The target was the bacterial small ribosomal subunit protein uS8.

Target sequence: MPMTDPIADLLVRIQSGSHRGFEKIDVPASRMKVGLVRILKAEGFIANYKVMEDARKHPSIRIYLKYAGVRQEVIQGVRRISKPGLRIYRPYGAFSKRGDAGAVTIVSTPKGLLTDRQAFQAKVGGELLCQVW

Starting antibody Fv: VH: EVQLQESGPSLVKPSQTLSLTCSVTGDSFEYYDSSWIRKFPGNKLEYMGYIDFEGETYYHPSLKSRISITRDTSKNQYYLQLNSVTTEDTATYYCARQQLQYWGQGTSVTVSS VL: DIVLTQSPATLSVTPGDSVSLSCRASQSVKDDLHWYQQKSHESPRLLIKYADERLSGIPSRFSGSGSGTDFTLSINSVETEDFGMYFCQQDRSEPPTFGGGTKLEIK

Predicted structure:
């Protein structure tokens, strides 16, 4: 089956891998996915990532999953906000520290992928891609 | 197939800046990290640092005060500058990509008066 | 810095022999240990990544094993093209570091 929402698939793969206690997972790379994973590392949701070739010489991301302790997942939940058939946009003023402490909304902006806090500070609005907590 | 080629001077005087260029061809996915490694006389390899696709850098702590790695995405090139060189910087310099999977042929640099 | 100690420094064999090259890390690198071959006047060639993942195009006579601090590169039935230097490298902890190498030479 062709993948219809690569961002949703990435989030499910990360959440599933974390739930199963995997040290790492490999996913096909794309510009959007590398940008998302970079933010997840910067915000402390994953331990690390590396962009490499898989056995077929296609770009791949190896994502090192993060745990707070023995069997304790760092990622508590993920949510896809915008979907291919329904895009959700917000101006920068809507990002004044939205939601719970520890939750991060990832926004696609003219300045690239930013967290909701970064988008507010940079005074740019954009498309809400997903939320991770 | 990705190919990498180092270029720059083969001789540099002490206290000067060593400047090298890595030219990359055949790589269609621009978001790989780009690294510099050197091999000293006696076969000792040292990882010098990298630049990622966003331009963020990592430098070996012993070089941090004198190293700079930069990139020109329009030319698909990245660059090494090493300031204030000494004879101890004499080595073969390599660029590498994709977690050191692909290496250039190396360029020999001698630092001598 | 994590020190990688390779042994032996030189290994002299006849083609057809099977050999094992050792790499010991000063602290755990889990499976973030990679093996390279370097022949005279050539650049390093990645053989094995993440302890035991052989790259595409690398002959099946090469295999890697180990985790934590003790790692082995095995070559079953050495061929004349296999002679050269072999290095291990870790990227678990910054800075990434290389071992001192093992020279595989013809007896």
């Amino acid at each position: 089956m062709p993948m219809t929402d690569p961002i949703a698939d990435l989030l499910v793969r990360i959440q599933s891998g974390s739930h199963r206690g995997f040290e790492k997972i490999d996913v096909p790379a794309s510009r959007m996915k590398v940008g998302l994973v970079r933010i997840l590392k910067a915000e402390g949701f994953i331990a690390n990532y590396k962009v490499m070739e898989d056995a077929r010489k296609h770009p791949s991301i190896r994502i090192y999953l993060k745990y707070a302790g023995v069997r304790q997942e760092v990622i508590q939940g993920v949510r896809r906000i915008s979907k291919p058939g329904l895009r959700i946009y917000r101006p920068y003023g809507a990002f004044s520290k939205r939601g719970d402490a520890g939750a991060v909304t990832i926004v696609s902006t003219p300045k690239g992928l930013l967290t909701d806090r970064q988008a507010f500070q940079a005074k740019v609005g954009g498309e809400l891609l997903c939320q991770v907590w | 197939e990705v190919q990498l080629q180092e270029s720059g001077p083969s001789l540099v005087k002490p206290s000067q800046t060593l400047s090298l260029t890595c030219s990359v061809t055949g790589d269609s996915f621009e978001y790989y990290d780009s690294s510099w490694i050197r091999k000293f006389p006696g076969n000792k390899l040292e990882y010098m640092g990298y630049i990622d696709f966003e331009g963020e850098t990592y430098y070996h702590p012993s070089l941090k005060s004198r190293i700079s790695i930069t990139r020109d995405t329009s030319k698909n090139q990245y660059y090494l500058q090493l300031n204030s060189v000494t004879t101890e910087d004499t080595a073969t310099y390599y660029c590498a990509r994709q977690q050191l999977q692909y290496w250039g042929q190396g360029t020999s640099v001698t630092v001598s008066s | 810095d994590i020190v990688l100690t390779q042994s032996p420094a030189t290994l002299s064999v006849t083609p057809g022999d099977s050999v094992s090259l050792s790499c010991r890390a000063s602290q755990s690198v889990k499976d973030d240990l990679h093996w390279y071959q370097q022949k005279s006047h050539e650049s390093p060639r990645l053989l094995i990544k993440y302890a035991d993942e052989r790259l595409s195009g690398i002959p099946s006579r090469f295999s890697g094993s180990g985790s934590g601090t003790d790692f082995t590169l095995s070559i079953n039935s050495v061929e004349t093209e296999d002679f050269g230097m072999y290095f291990c490298q870790q990227d678990r902890s910054e800075p990434p570091t290389f071992g001192g190498g093992t020279k595989l030479e013809i007896k």

All structures and binding outcomes here were computed rather than measured, and experiments might show otherwise.

The first round tried L:R92K in CDR-L3, where L:Arg92 formed a salt bridge with Glu23. (H: and L: mark the binder's heavy and light chains, each numbered sequentially; target residues have no prefix.) Against the parent sequence, meaning the best design so far, predicted binding was weaker. The lysine found no lasting partner, and CDR-H1 lost contacts with Ala29, Arg31 and Pro59. Keeping the charge was apparently not enough to keep the salt bridge.

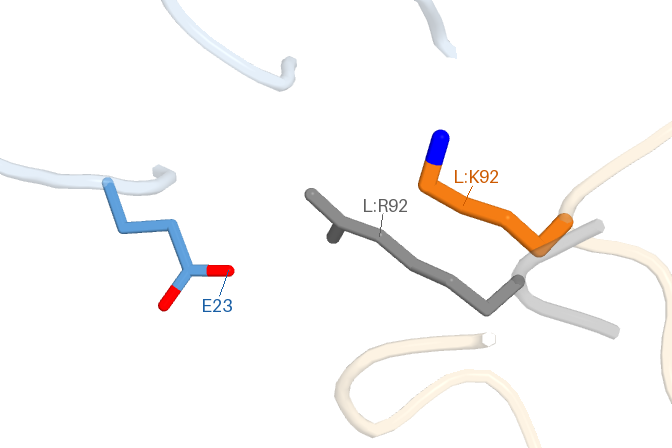
L:R92K near Glu23, with the old side chain in gray, the new one in orange and the target in blue. Only one of the repeated predictions is pictured each time, with dashes for its possible hydrogen bonds; the text goes by what most predictions agree on, which may be fewer bonds.

L:D91T replaced the neighboring aspartate, which lay against Lys50 in a salt bridge. Binding was expected to decrease sharply. The complex could not be modelled reliably, but a neutral threonine probably left the lysine's charge less well compensated.

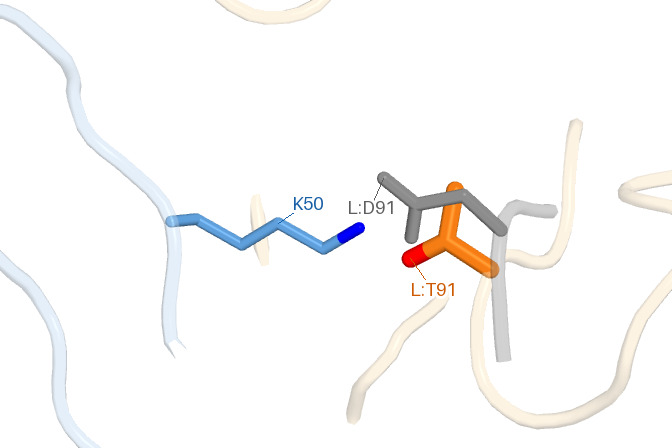
L:D91T beside Lys50.

H:Q101Y changed a CDR-H3 glutamine that only grazed Glu53. For this replacement, computed binding was much lower. No dependable structure emerged, and so faint an original contact did not explain so large a loss.

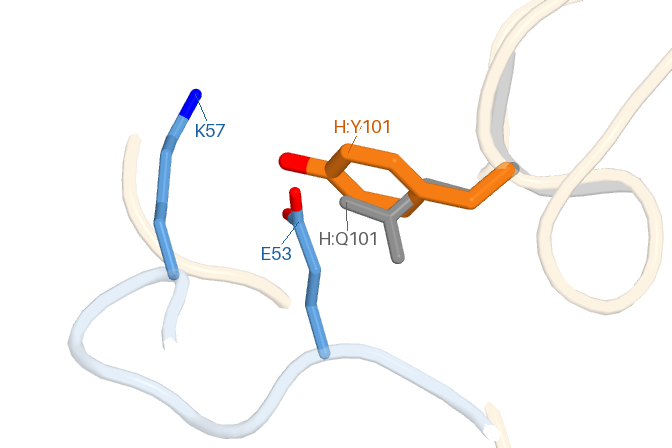
H:Q101Y laid onto the parent's pose, with Glu53 and Lys57.

H:E30L and H:Y31W came together in CDR-H1, where the glutamate paired with Arg31 and the tyrosine rested against the same arginine. The pair was a predicted loss for binding, and the binder's placement was uncertain. The missing charge, the larger ring or both could have been responsible.

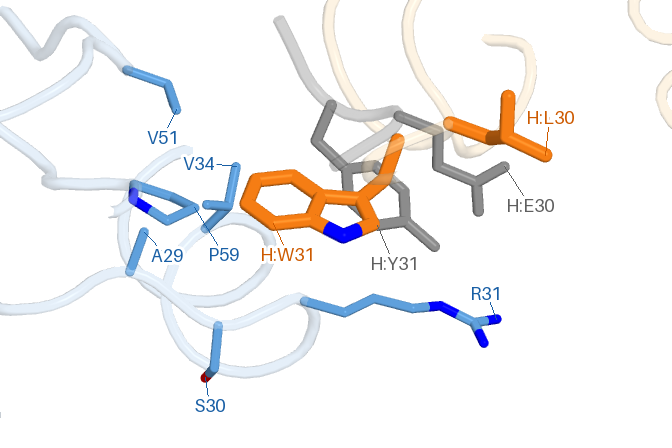
H:E30L and H:Y31W among Ala29, Ser30, Arg31, Val34, Val51 and Pro59.

The next round combined H:Y32I with L:D32N. In CDR-H1, the tyrosine covered Val51, Met52 and Pro59, while in CDR-L1 the aspartate was hydrogen-bonded to Tyr64. As far as modelled binding went, the combination was severely detrimental, and it yielded no trustworthy geometry. Isoleucine may have covered the nonpolar patch less well than a broad ring, but the two replacements were not tested separately.

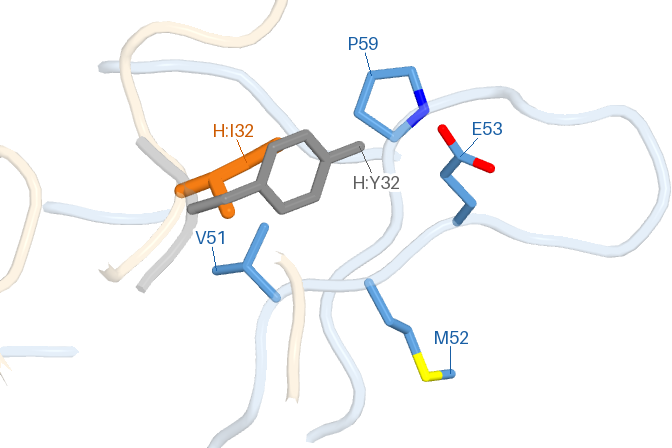
H:Y32I with Val51, Met52, Glu53 and Pro59.

H:E56Q neutralized a CDR-H2 glutamate in marginal contact with Arg38. Compared with the parent sequence, predicted binding was weaker. The new contacts could not be established. Because charges attract at a distance, the glutamate may have helped even without a close pairing.

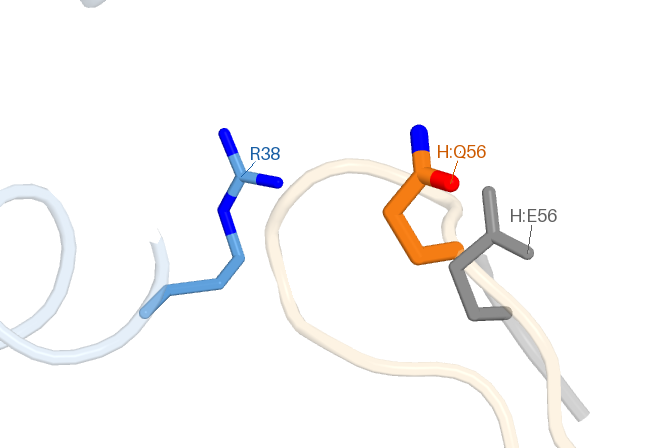
H:E56Q near Arg38.

With the starting design still the parent sequence, L:R92W replaced the arginine that paired with Glu23. Binding was expected to increase greatly, and the replacement was carried forward. L:Trp92 lay against Asn48 and Tyr64, and its backbone formed a hydrogen bond to Asn48. Nearby, L:Asp31 gained a hydrogen bond to Tyr64. Heavy-chain contacts shifted too, with H:Tyr31 reaching Pro59 and H:Phe53 reaching Arg31. The same CDR-H1 contacts were lost as with lysine, but the broad indole probably more than repaid the losses by covering a surface that lysine had not engaged.

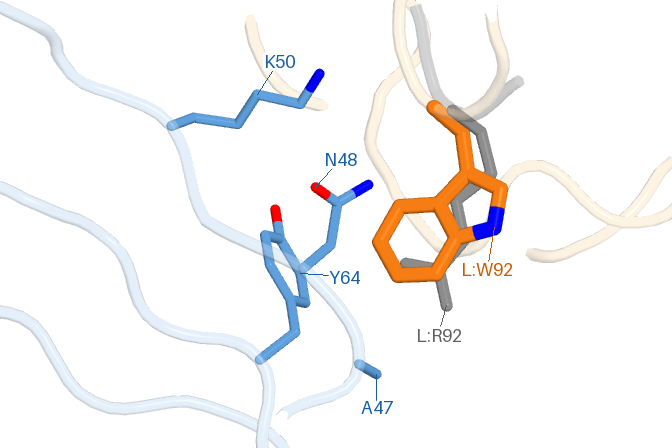
L:R92W with Ala47, Asn48, Lys50 and Tyr64, the old binder laid onto the new pose.

H:F53N and L:Y50S exchanged two aromatic residues for small polar ones. The CDR-H2 phenylalanine had touched Arg31 and Val34 on a target helix, and the CDR-L2 tyrosine had touched Lys50, Met52 and Arg62 on the strands. For this pair, computed binding was higher, and both entered the parent sequence. H:Asn53 hydrogen-bonded to Arg38 and L:Ser50 to Arg62. Meanwhile H:Glu54 moved its salt bridge from Arg38 to Arg31, and L:Trp92 reached Ala47. Hydrogen-bond acceptors may have suited these arginine-bearing surfaces better than rings, although neither replacement could be credited alone.

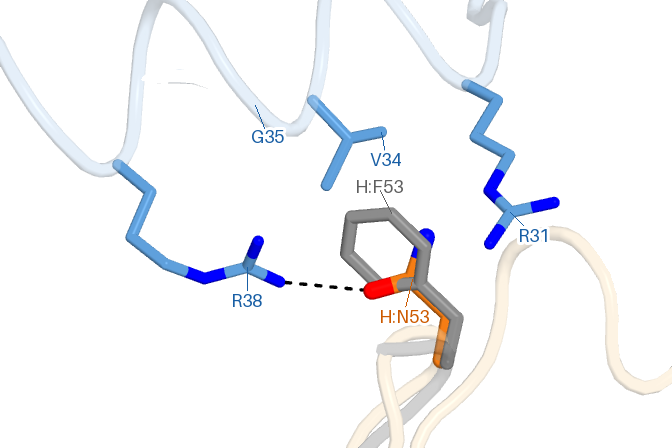
H:F53N with Arg31, Val34, Gly35 and Arg38.

H:E54Y then removed the CDR-H2 glutamate newly paired with Arg31. It made no real difference to predicted binding and was not kept. The tyrosine lay along Arg31, Val34 and Gly35 and hydrogen-bonded to the Arg31 backbone. Arg38 lost its bond to H:Asn53 but gained a salt bridge with H:Glu56. The new interactions seemingly just balanced the old.

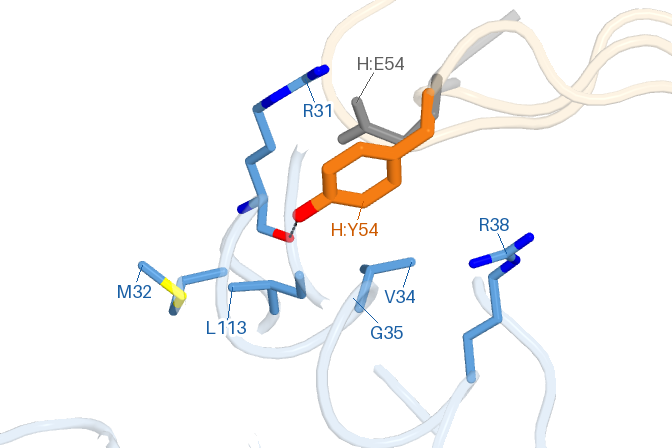
H:E54Y with Arg31, Met32, Val34, Gly35, Arg38 and Leu113.

H:Y31V shortened a CDR-H1 side chain that rested on Ala29, Ser30 and Pro59. For modelled binding this was beneficial, and the valine joined the parent sequence. It retained Ser30 and Pro59, gave up Ala29, and reached Val34 and Val51. A compact, branched hydrocarbon probably fitted better among these nonpolar helix and strand residues. That reading also agreed with the earlier loss involving tryptophan here, though a second replacement had accompanied it.

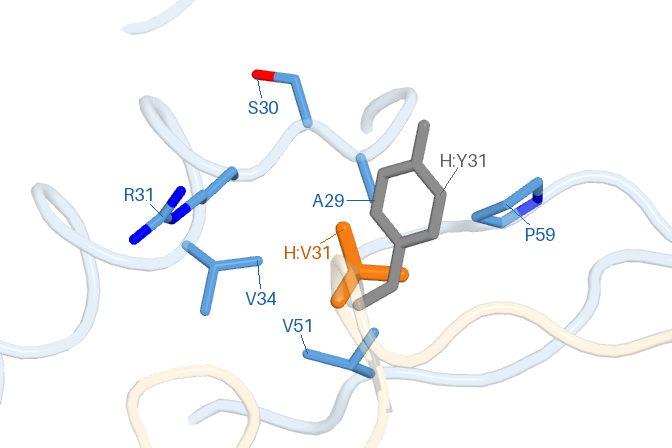
H:Y31V among Ala29, Ser30, Arg31, Val34, Val51 and Pro59.

L:K30R altered a CDR-L1 lysine with no persistent target contact. Predicted binding was equivalent to that of the parent sequence, which was retained. The arginine merely brushed Glu23, Ala47, Tyr64 and Leu65, presumably too lightly to matter.

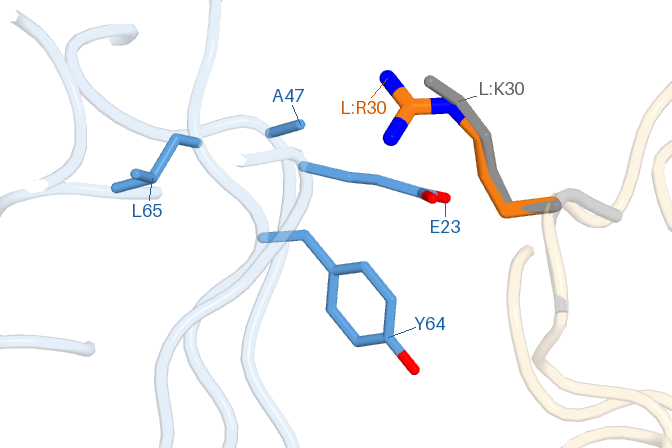
L:K30R near Glu23, Ala47, Tyr64 and Leu65.

H:Y102P replaced a CDR-H3 tyrosine that both leaned on Glu53 and hydrogen-bonded to it. Binding was expected to decrease, so the tyrosine stayed. Proline made no lasting contact, and H:Gln98 and H:Gln101 also lost their hydrogen bonds to Glu53. The missing ring, perhaps along with proline's constraint on the backbone, appeared to outweigh a new salt bridge from H:Arg97 to Glu53.

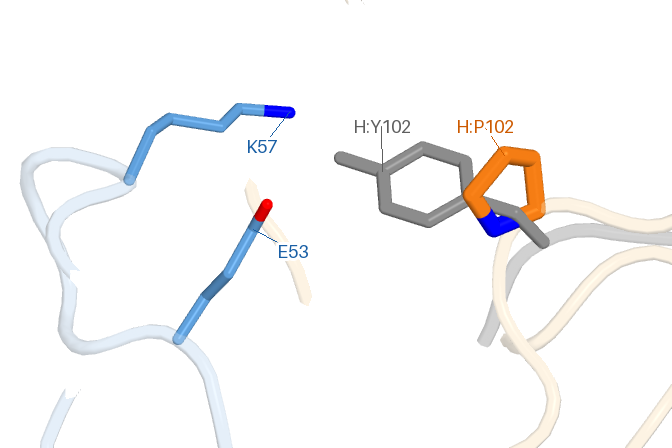
H:Y102P with Glu53 and Lys57.

In the same loop, H:Q98R changed a glutamine that lay against Glu53 and shared a hydrogen bond with it. Computed binding held steady, and the replacement was not adopted. The arginine formed a salt bridge with Glu53, while H:Gln99 shifted from Lys50 to Met52. The cost of stripping water from the charges may have cancelled any advantage over the neutral bond.

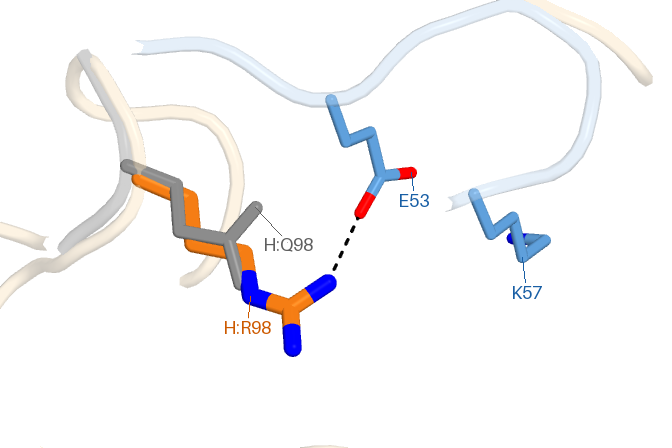
H:Q98R with Glu53 and Lys57.

H:Y102F removed only the hydroxyl from the tyrosine contacting Glu53. For predicted binding it was neutral, and the parent sequence stood. The ring still rested on Glu53, although hydrogen bonds to that residue disappeared here and at H:Gln98 and H:Gln101. Set beside the proline result, this suggested that ring contact or loop shape mattered more than those bonds.

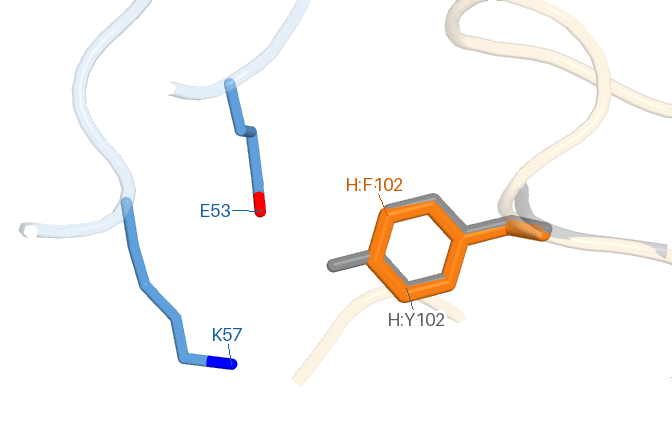
H:Y102F with Glu53 and Lys57.

The best design carried L:R92W, H:F53N, L:Y50S and H:Y31V, and was predicted to bind far better than the start, through a confidently modelled interface.

Final Fv: VH: EVQLQESGPSLVKPSQTLSLTCSVTGDSFEVYDSSWIRKFPGNKLEYMGYIDNEGETYYHPSLKSRISITRDTSKNQYYLQLNSVTTEDTATYYCARQQLQYWGQGTSVTVSS VL: DIVLTQSPATLSVTPGDSVSLSCRASQSVKDDLHWYQQKSHESPRLLIKSADERLSGIPSRFSGSGSGTDFTLSINSVETEDFGMYFCQQDWSEPPTFGGGTKLEIK

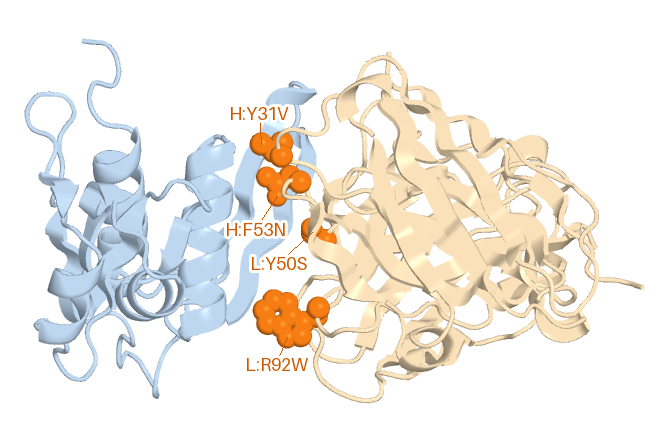
The final complex, with the target in pale blue, the binder in pale orange and the replaced side chains as orange spheres.

Overall, the predictions favored a binder that matched side-chain shape to two patches. One took a large aromatic, L:Trp92, across Ala47, Asn48 and Tyr64. The other took compact H:Val31 beside the ring of H:Tyr32, together covering Val34, Val51, Met52 and Pro59.

Around these patches, they favored acidic or small polar partners for the target's basic residues: L:Asp91 and L:Asp32 at Lys50, L:Asp31 at Lys24, L:Ser50 and L:Glu53 at Arg62, H:Asp52 and H:Asn53 at Arg38, and H:Glu54 at Arg31. Several of these pairings were modelled but never tested singly. At the target's Glu53, tyrosine and phenylalanine served about equally at H:102. The predictions argued against neutralizing L:Asp91 or H:Glu56, and against placing lysine at L:92, tyrosine at H:101 or proline at H:102.